The binder, an antibody Fv, covered a surface of a bacterial DUF370 domain-containing protein made up of an arginine-rich helix, neighbouring strands, and loops bearing aromatic and acidic side chains. All structures and effects on binding described here came from a structure prediction model, not from laboratory measurement.

Target sequence: MADFTVVGPGGSISAGRVVAIGRWDSAPVRREVRRARVEGKLIDLTYGHACRWVFFMDTGHVVLGTQLGQDGTIYAVVQ

Starting design: VH: QVQLVQSGAEVKKPGASVKVSCKASGYTSNNYYIHWVRQAPGQGLEWMGYIYPKIGITKYNEKFKGKATMTSDTSASTAYMELSSLRSDDTAVYYCARSENGEYELGYWGQGTTVTVSS VL: DIVMTQSPSTLSASVGDRVTITCKASQSIKSILAWYQQKPGKAPKLLISDADYLESGVPSRFSGSGSGTEFTLTISSLQPDDFATYFCQQDYDETLTFGQGTKLEIK

Here is the predicted structure of the unmutated complex.
Amino acid sequence: MADFTVVGPGGSISAGRVVAIGRWDSAPVRREVRRARVEGKLIDLTYGHACRWVFFMDTGHVVLGTQLGQDGTIYAVVQ
Amino acid sequence: QVQLVQSGAEVKKPGASVKVSCKASGYTSNNYYIHWVRQAPGQGLEWMGYIYPKIGITKYNEKFKGKATMTSDTSASTAYMELSSLRSDDTAVYYCARSENGEYELGYWGQGTTVTVSS
Amino acid sequence: DIVMTQSPSTLSASVGDRVTITCKASQSIKSILAWYQQKPGKAPKLLISDADYLESGVPSRFSGSGSGTEFTLTISSLQPDDFATYFCQQDYDETLTFGQGTKLEIK
């Protein structure tokens, strides 16, 4: 079973498909967000609130979020 | 190409209000912010706030709370800013500008709307 | 609020000169800094984002550098079209603030 975790007011992501997590204020992360936007691979789950976390998915999508899961914790699927 | 077209110049008396519009055209996603920036004659740029039209979330510079009200009509691709209780020092050019998905660099600007307040 | 201070306020230069405009933030904004050009009667135009990322369509003679609290905009060889007012802007804390501007005039 894939577990989903809340990353913003806009929704959740599949925790087991996250490759990396970055901070919004990291220069390399901001470059990847810009690339993803140009490529149509950017998913905004912040719903206009401040972006604080960026999630890199194994599909190549980049997801903007406001939080690390429901209490700031990302739950991973353990197989 | 994204364009922002603002409503025309306004001349008002002190105590009146004014509502400035900012219409977006061209291909655009719904994940954008409309900011309002003022520039008094001979002065620099001053950020007033933004609206995220998709769900109507606003953020105001504290200086303009109670003076400015930002709204939008997403079906018309139009953002609005209303200034109330106008005073002579509200005389300025008011710009709308667009930023993307949680980034606040202002990549697209309207042409500006001059509001003149005089008795 | 994060205060952005530009220097100089006015800069006189000739076509072909190399010029540098500086912007200082009152606290670290990492690299989250933009530069704008504004000509009289016109809206500002975004030149540089993230301190050093040159926007599409901006001539390569423009460059930006810096991080933390100190940033520079450099024009390597001034052209007549470059005489304008330049603003820096931070958006690190969601409260956008601009520098006071630097007017670049022909000598």

Residues are numbered sequentially along each chain, not by an antibody scheme. Binder residues carry the prefix VH or VL, and all others belong to the target.

## VL D50E and VL E94M

The first variant, combining VL D50E with VL E94M, was less likely to bind, by the model, than the starting design, which remained the reference. In CDR-L2, VL D50 had formed salt bridges with R30 and R34. Glutamate kept only the first, although VL S49 gained a hydrogen bond to R34. VL M94 lay against A50 as its predecessor had. The longer acid may have fitted poorly between the arginines, but the two replacements were not tested separately.

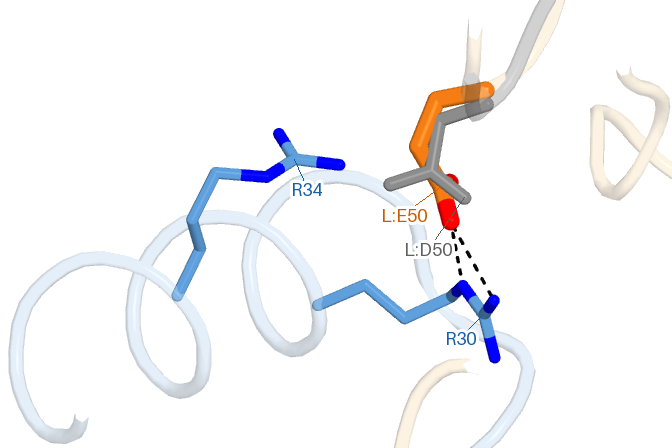
VL D50E beside target R30 and R34, with the old side chain in gray, the new one in orange and target residues in blue. Throughout, dashed lines are the polar contacts of just the one model drawn; the text counts only contacts that most of the models share.

## VH Y33V and VL Y53T

With VH Y33V and VL Y53T, predicted binding became far less likely. VH Y33 in CDR-H1 had rested on G48 and hydrogen-bonded to its backbone, while VL Y53 had lain against R34. Short, branched side chains plausibly could not stand in for these rings, but the model could not place the variant reliably, so its contacts were unknown.

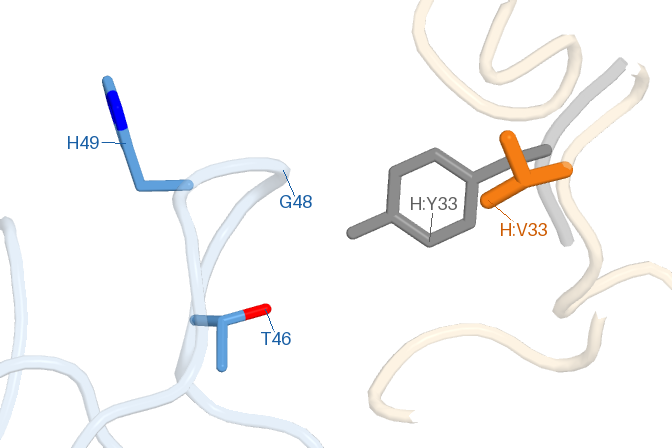
VH Y33V with target T46, G48 and H49.

## VH Y33I and VL E94L

Pairing VH Y33I with VL E94L made the Fv far less likely to bind in the model. The original residues had touched G48 and A50, respectively, and no dependable arrangement emerged for their replacements. This variant and the last both put a β-branched residue at VH 33, suggesting a shared cause without isolating it.

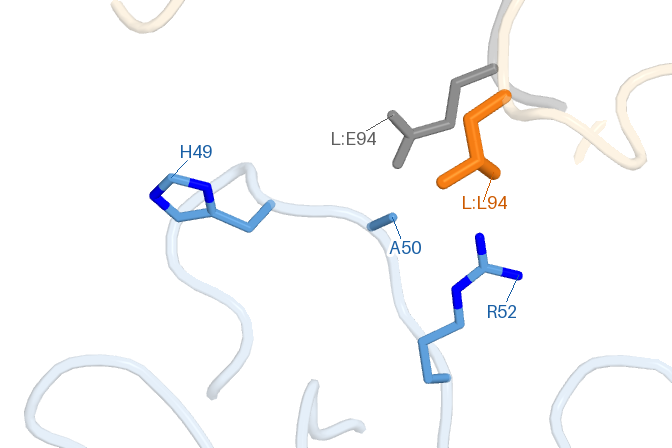
VL E94L with target H49, A50 and R52.

## VL I32N and VL Y92H

The model judged a variant carrying VL I32N and VL Y92H less likely to bind. VL N32 stayed against D25 and R30 and added hydrogen bonds to both, whereas VL H92 met D25 instead of W24. Elsewhere, VH Y33 lost its packing against G48, and VH Y52 against Y47. The new polar bonds apparently did not repay the loss of aromatic contact.

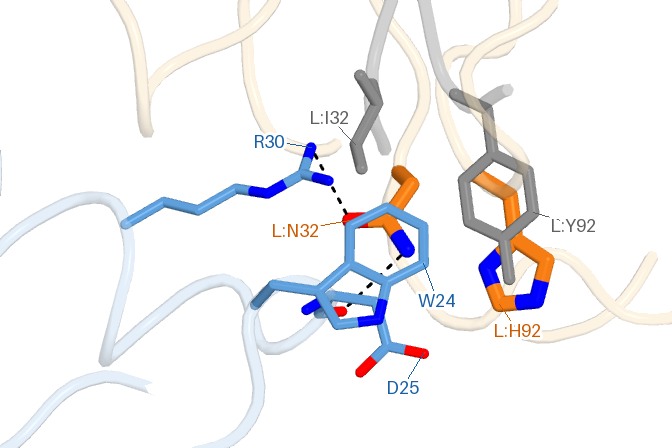
VL I32N and VL Y92H with target W24, D25 and R30.

## VH I57Y and VL S31E

VH I57Y and VL S31E together raised the predicted likelihood of binding, and both entered the reference. In CDR-H2, VH I57 had touched only H49; tyrosine covered G48 as well and hydrogen-bonded to H49. VL 31 merely grazed the target, at A27 before and D25 after. Hydrogen bonds also appeared from VH Y50 to the G48 backbone, VH Y52 to D44 and VH N101 to R37, while VL Y53 left R34. A broad ring with a polar tip may have suited the loop, though extra negative charge near the basic helix could also have helped.

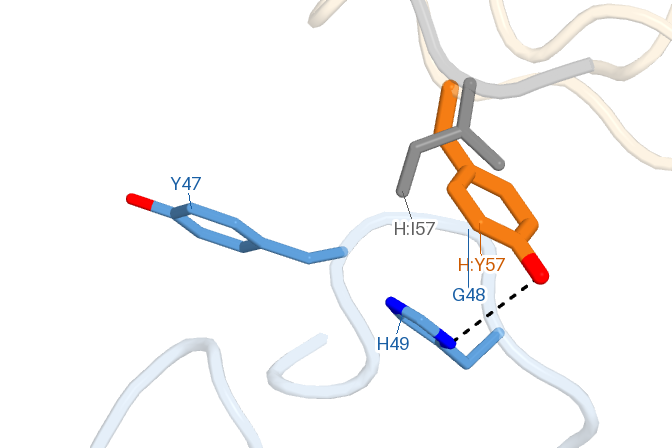
VH I57Y with target Y47, G48 and H49.

## VH E105R and VL K30F

Introducing VH E105R and VL K30F left the design less likely to bind, by the model, than the new reference. VH E105 in CDR-H3 had paired with R30 and R34, whereas arginine brought a positive charge close to both and to R37. VL F30 still touched D25 but could not form the lysine's salt bridge. Repulsion and lost ion pairs were the probable causes.

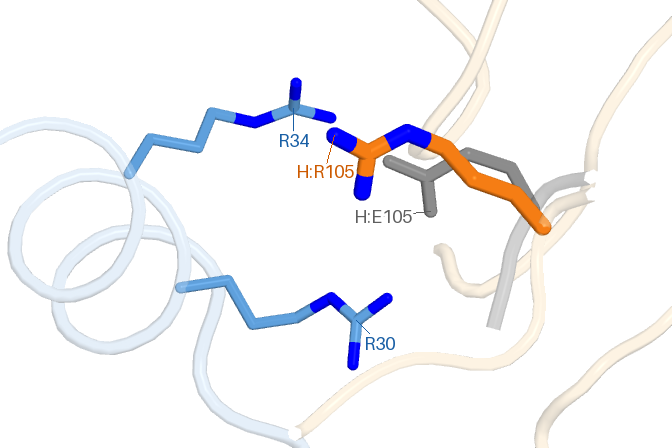
VH E105R with target R30 and R34.

## VH N101K and VL I32M

The replacements VH N101K and VL I32M sharply lowered the modelled chance of binding. VH N101 had made side-chain hydrogen bonds to R37 and D44. Lysine gave these up, along with contact with L64, and reached T46 and the H49 backbone. VL M32 exchanged W24 for A27. VH Y33, VH Y50 and VH Y57 each lost a contact with G48 or H49, so the longer side chains may have unsettled the fit around that loop.

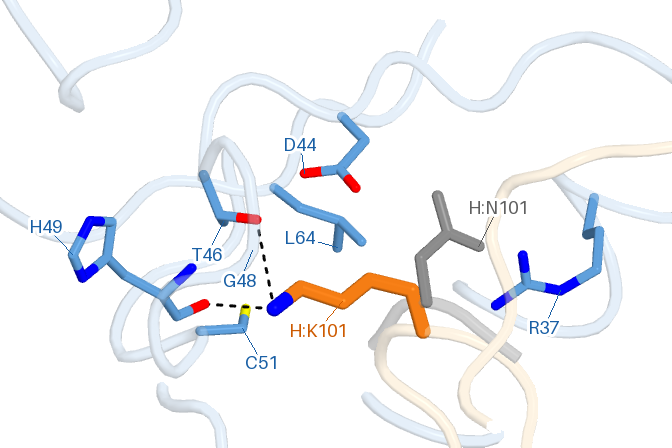
VH N101K among target residues including R37, D44, T46, H49 and L64.

## VH I55S and VH N101P

A variant with VH I55S and VH N101P was more likely to bind, according to the model, and became the reference. VH S55 preserved the isoleucine's contact with Y47 and added a hydrogen bond to its backbone. VH P101 lost the asparagine's side-chain hydrogen bonds and its contact with L64, yet stayed against D44 and kept its own backbone bond to R37. The gain could have come from the serine's new bond, from proline stiffening CDR-H3, or from both.

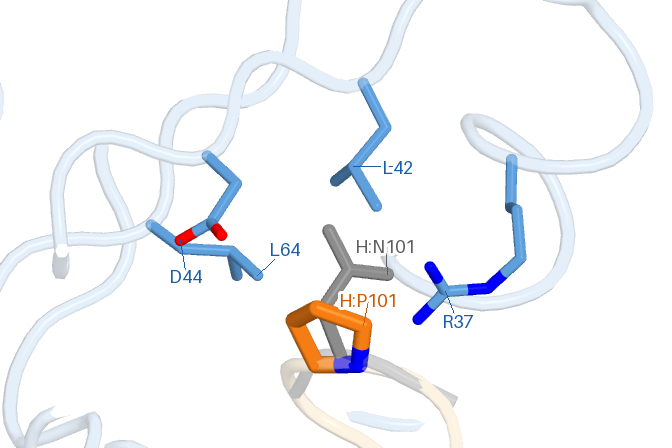
VH N101P with target R37, L42, D44 and L64.

## VH Y33N and VL T95P

After VH Y33N and VL T95P, predicted binding was about as likely as before, and the reference was retained. VH N33 only brushed G48, without the tyrosine's backbone hydrogen bond, but VH Y50 now packed there and perhaps compensated. Neither residue at VL 95 made lasting contact with the target. Tyrosine at VH 33 was thus dispensable in this background, and the earlier losses may have reflected β-branching, the accompanying replacements or the different reference.

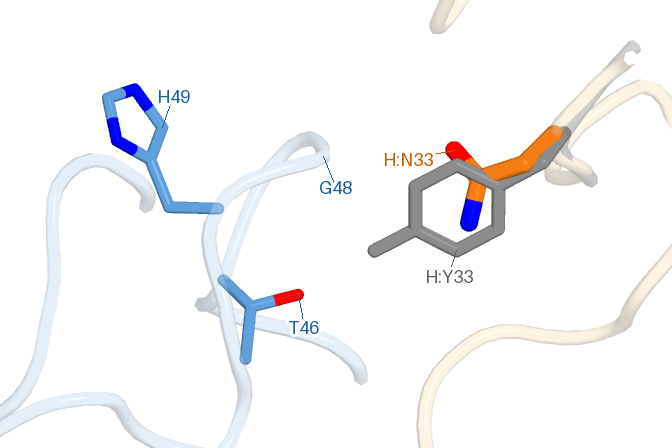
VH Y33N with target T46, G48 and H49.

## VH S55T and VL I32V

Combining VH S55T with VL I32V made binding less likely in the model. Threonine reproduced both of the serine's interactions with Y47. VL I32, however, had spanned W24, D25 and R30, and valine, one carbon smaller, reached only D25. The contacts therefore pointed to reduced packing in CDR-L1, although a cost from threonine was not excluded.

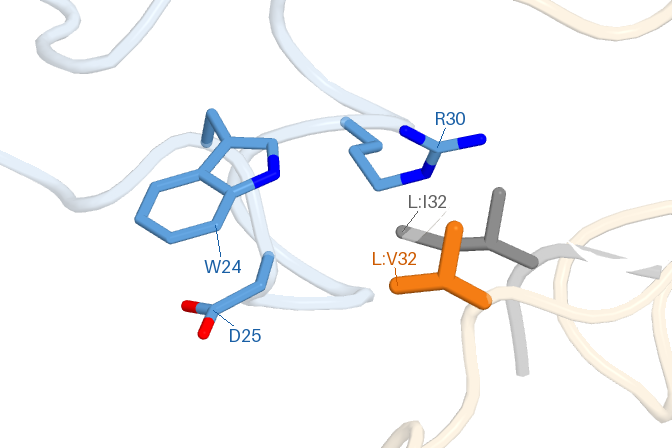
VL I32V with target W24, D25 and R30.

## VL Y53I and VL T95P

VL Y53I, accompanied by VL T95P, gave a design that the model found more likely to bind, and both were carried forward. VL Y53 had no stable target contact in the reference, whereas isoleucine settled against R34, presumably along its aliphatic stem. VL D50 also regained its packing against R30, although VL E94 lost A50 and R52. VL P95 again stayed clear of the target. Closer packing on the helix was the simplest explanation, but an indirect effect of proline on CDR-L3 remained possible.

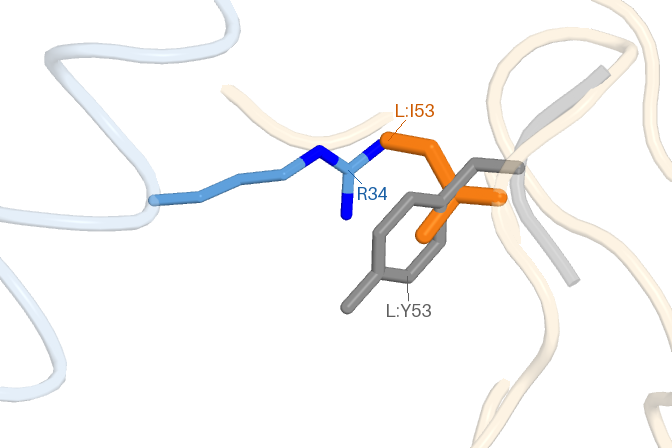
VL Y53I with target R34.

## VH Y57F and VH Y104K

With VH Y57F and VH Y104K in place, the computed likelihood of binding fell. Phenylalanine covered G48 and H49 as tyrosine had. VH Y104 had lain against W24 and R30, but lysine found no consistent partner, and a salt bridge between VL E31 and R30 also disappeared. Exchanging a ring for a positive charge beside an arginine seemed the likelier source of the loss.

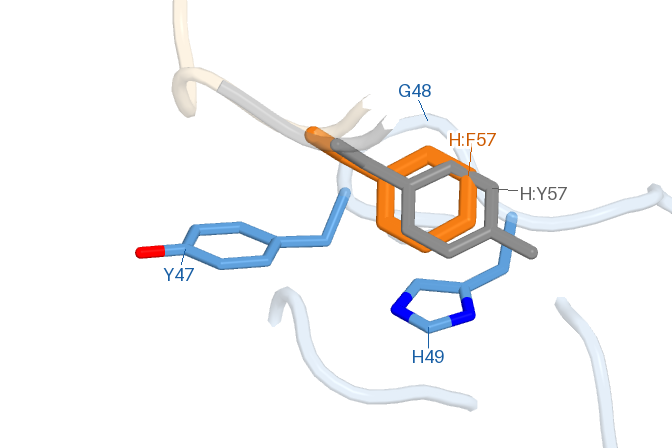
VH Y57F with target Y47, G48 and H49.

## VH Y57R and VL Y92R

Two arginine replacements, VH Y57R and VL Y92R, left the predicted chance of binding essentially unchanged and were not adopted. VH R57 kept contact with H49 and traded packing against G48 for a hydrogen bond to its backbone. VL R92 retained the tyrosine's contacts with W24 and D25 and added a salt bridge to D25, but came close to R23. Gains and costs may have cancelled.

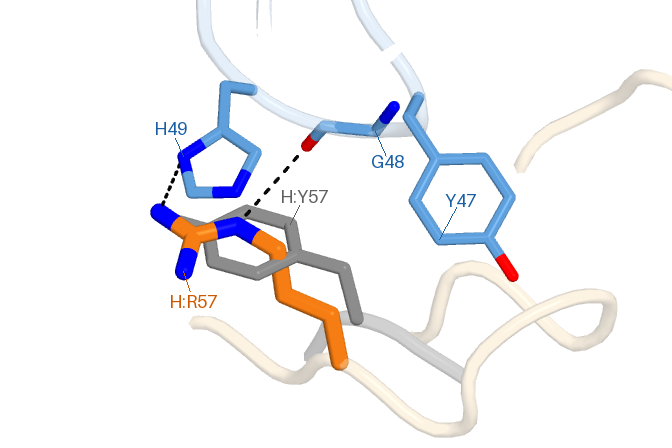
VH Y57R with target Y47, G48 and H49.

## VH P101Q and VH Y104Q

The variant bearing VH P101Q and VH Y104Q was, by the model, less likely to bind than the reference. VH Q101 gained a hydrogen bond to D44 but lost the backbone bond to R37, and VH Q104 did not maintain the tyrosine's contacts with W24 and R30. Since a neutral residue at VH 104 shed the same contacts as lysine, the ring itself probably mattered.

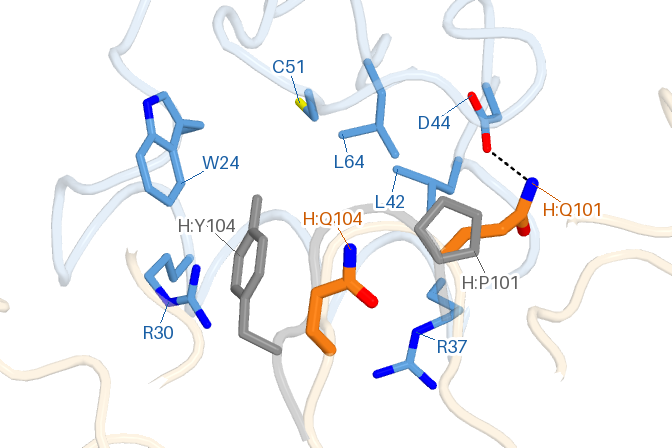
VH P101Q and VH Y104Q among target residues including W24, R30, R37 and D44.

## VH Y57F and VH P101Q

Brought together, VH Y57F and VH P101Q reduced the modelled likelihood of binding. Phenylalanine again preserved contact with G48 and H49. Glutamine kept the backbone bond to R37 but left D44 for T46, H49 and L64. Although unchanged, VH Y104 lost W24 and R30, which suggested that proline had helped to position CDR-H3. A contribution from the missing hydroxyl at VH 57 could not be ruled out.

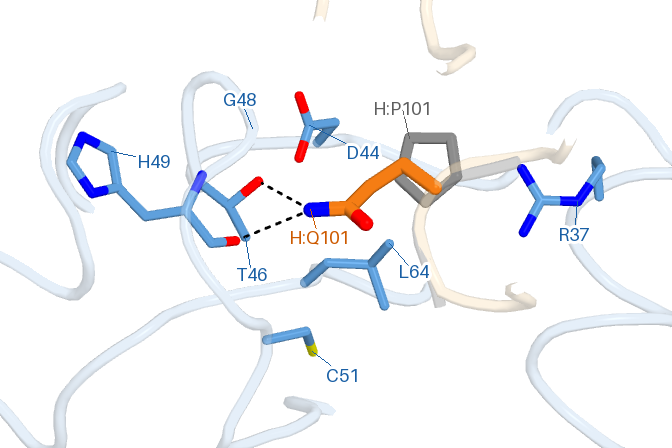
VH P101Q among target residues including R37, D44, T46, H49 and L64.

## The resulting design and the target's preferences

The best design was the reference established by VL Y53I and VL T95P, which also carried VH I55S, VH I57Y, VH N101P and VL S31E. It had a confidently modelled interface and was predicted to be far more likely to bind than the starting design.

Final design: VH: QVQLVQSGAEVKKPGASVKVSCKASGYTSNNYYIHWVRQAPGQGLEWMGYIYPKSGYTKYNEKFKGKATMTSDTSASTAYMELSSLRSDDTAVYYCARSEPGEYELGYWGQGTTVTVSS VL: DIVMTQSPSTLSASVGDRVTITCKASQSIKEILAWYQQKPGKAPKLLISDADILESGVPSRFSGSGSGTEFTLTISSLQPDDFATYFCQQDYDEPLTFGQGTKLEIK

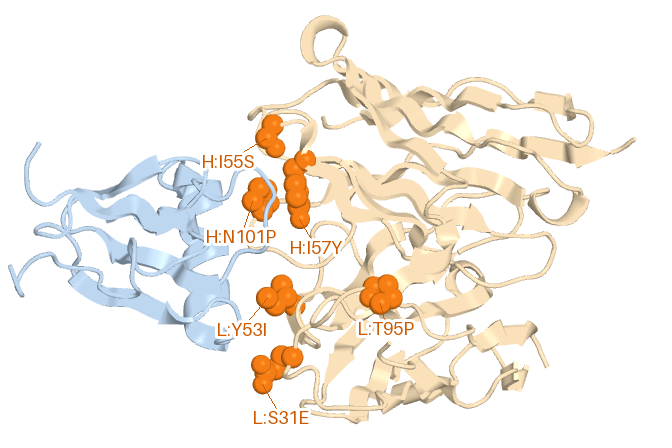
The whole final complex, with the target in pale blue, the binder in pale orange and side chains that differ from the start as orange spheres.

Because replacements came in pairs, preferences at single positions remained inferences. Against R30, R34 and R37 on the helix, the predictions favored acids, namely VL E31, VL D50, VH E103 and VH E105, supported by isoleucine at VL 53. Around W24 and D25, they favored an aromatic ring at VH 104, isoleucine at VL 32, lysine at VL 30 and a large residue such as tyrosine at VL 92. The stretch from D44 to H49 was best met by proline at VH 101, a small hydrogen-bonding serine at VH 55, and tyrosines at VH 33, VH 52 and VH 57. Asparagine appeared tolerable at VH 33, as did arginine at VH 57 and VL 92.

The predictions argued against positive charge facing the helix, β-branched residues at VH 33, long flexible side chains at VH 101, and replacing the isoleucine at VL 32. Added hydrogen bonds did not reliably improve predicted binding when existing aromatic packing was lost.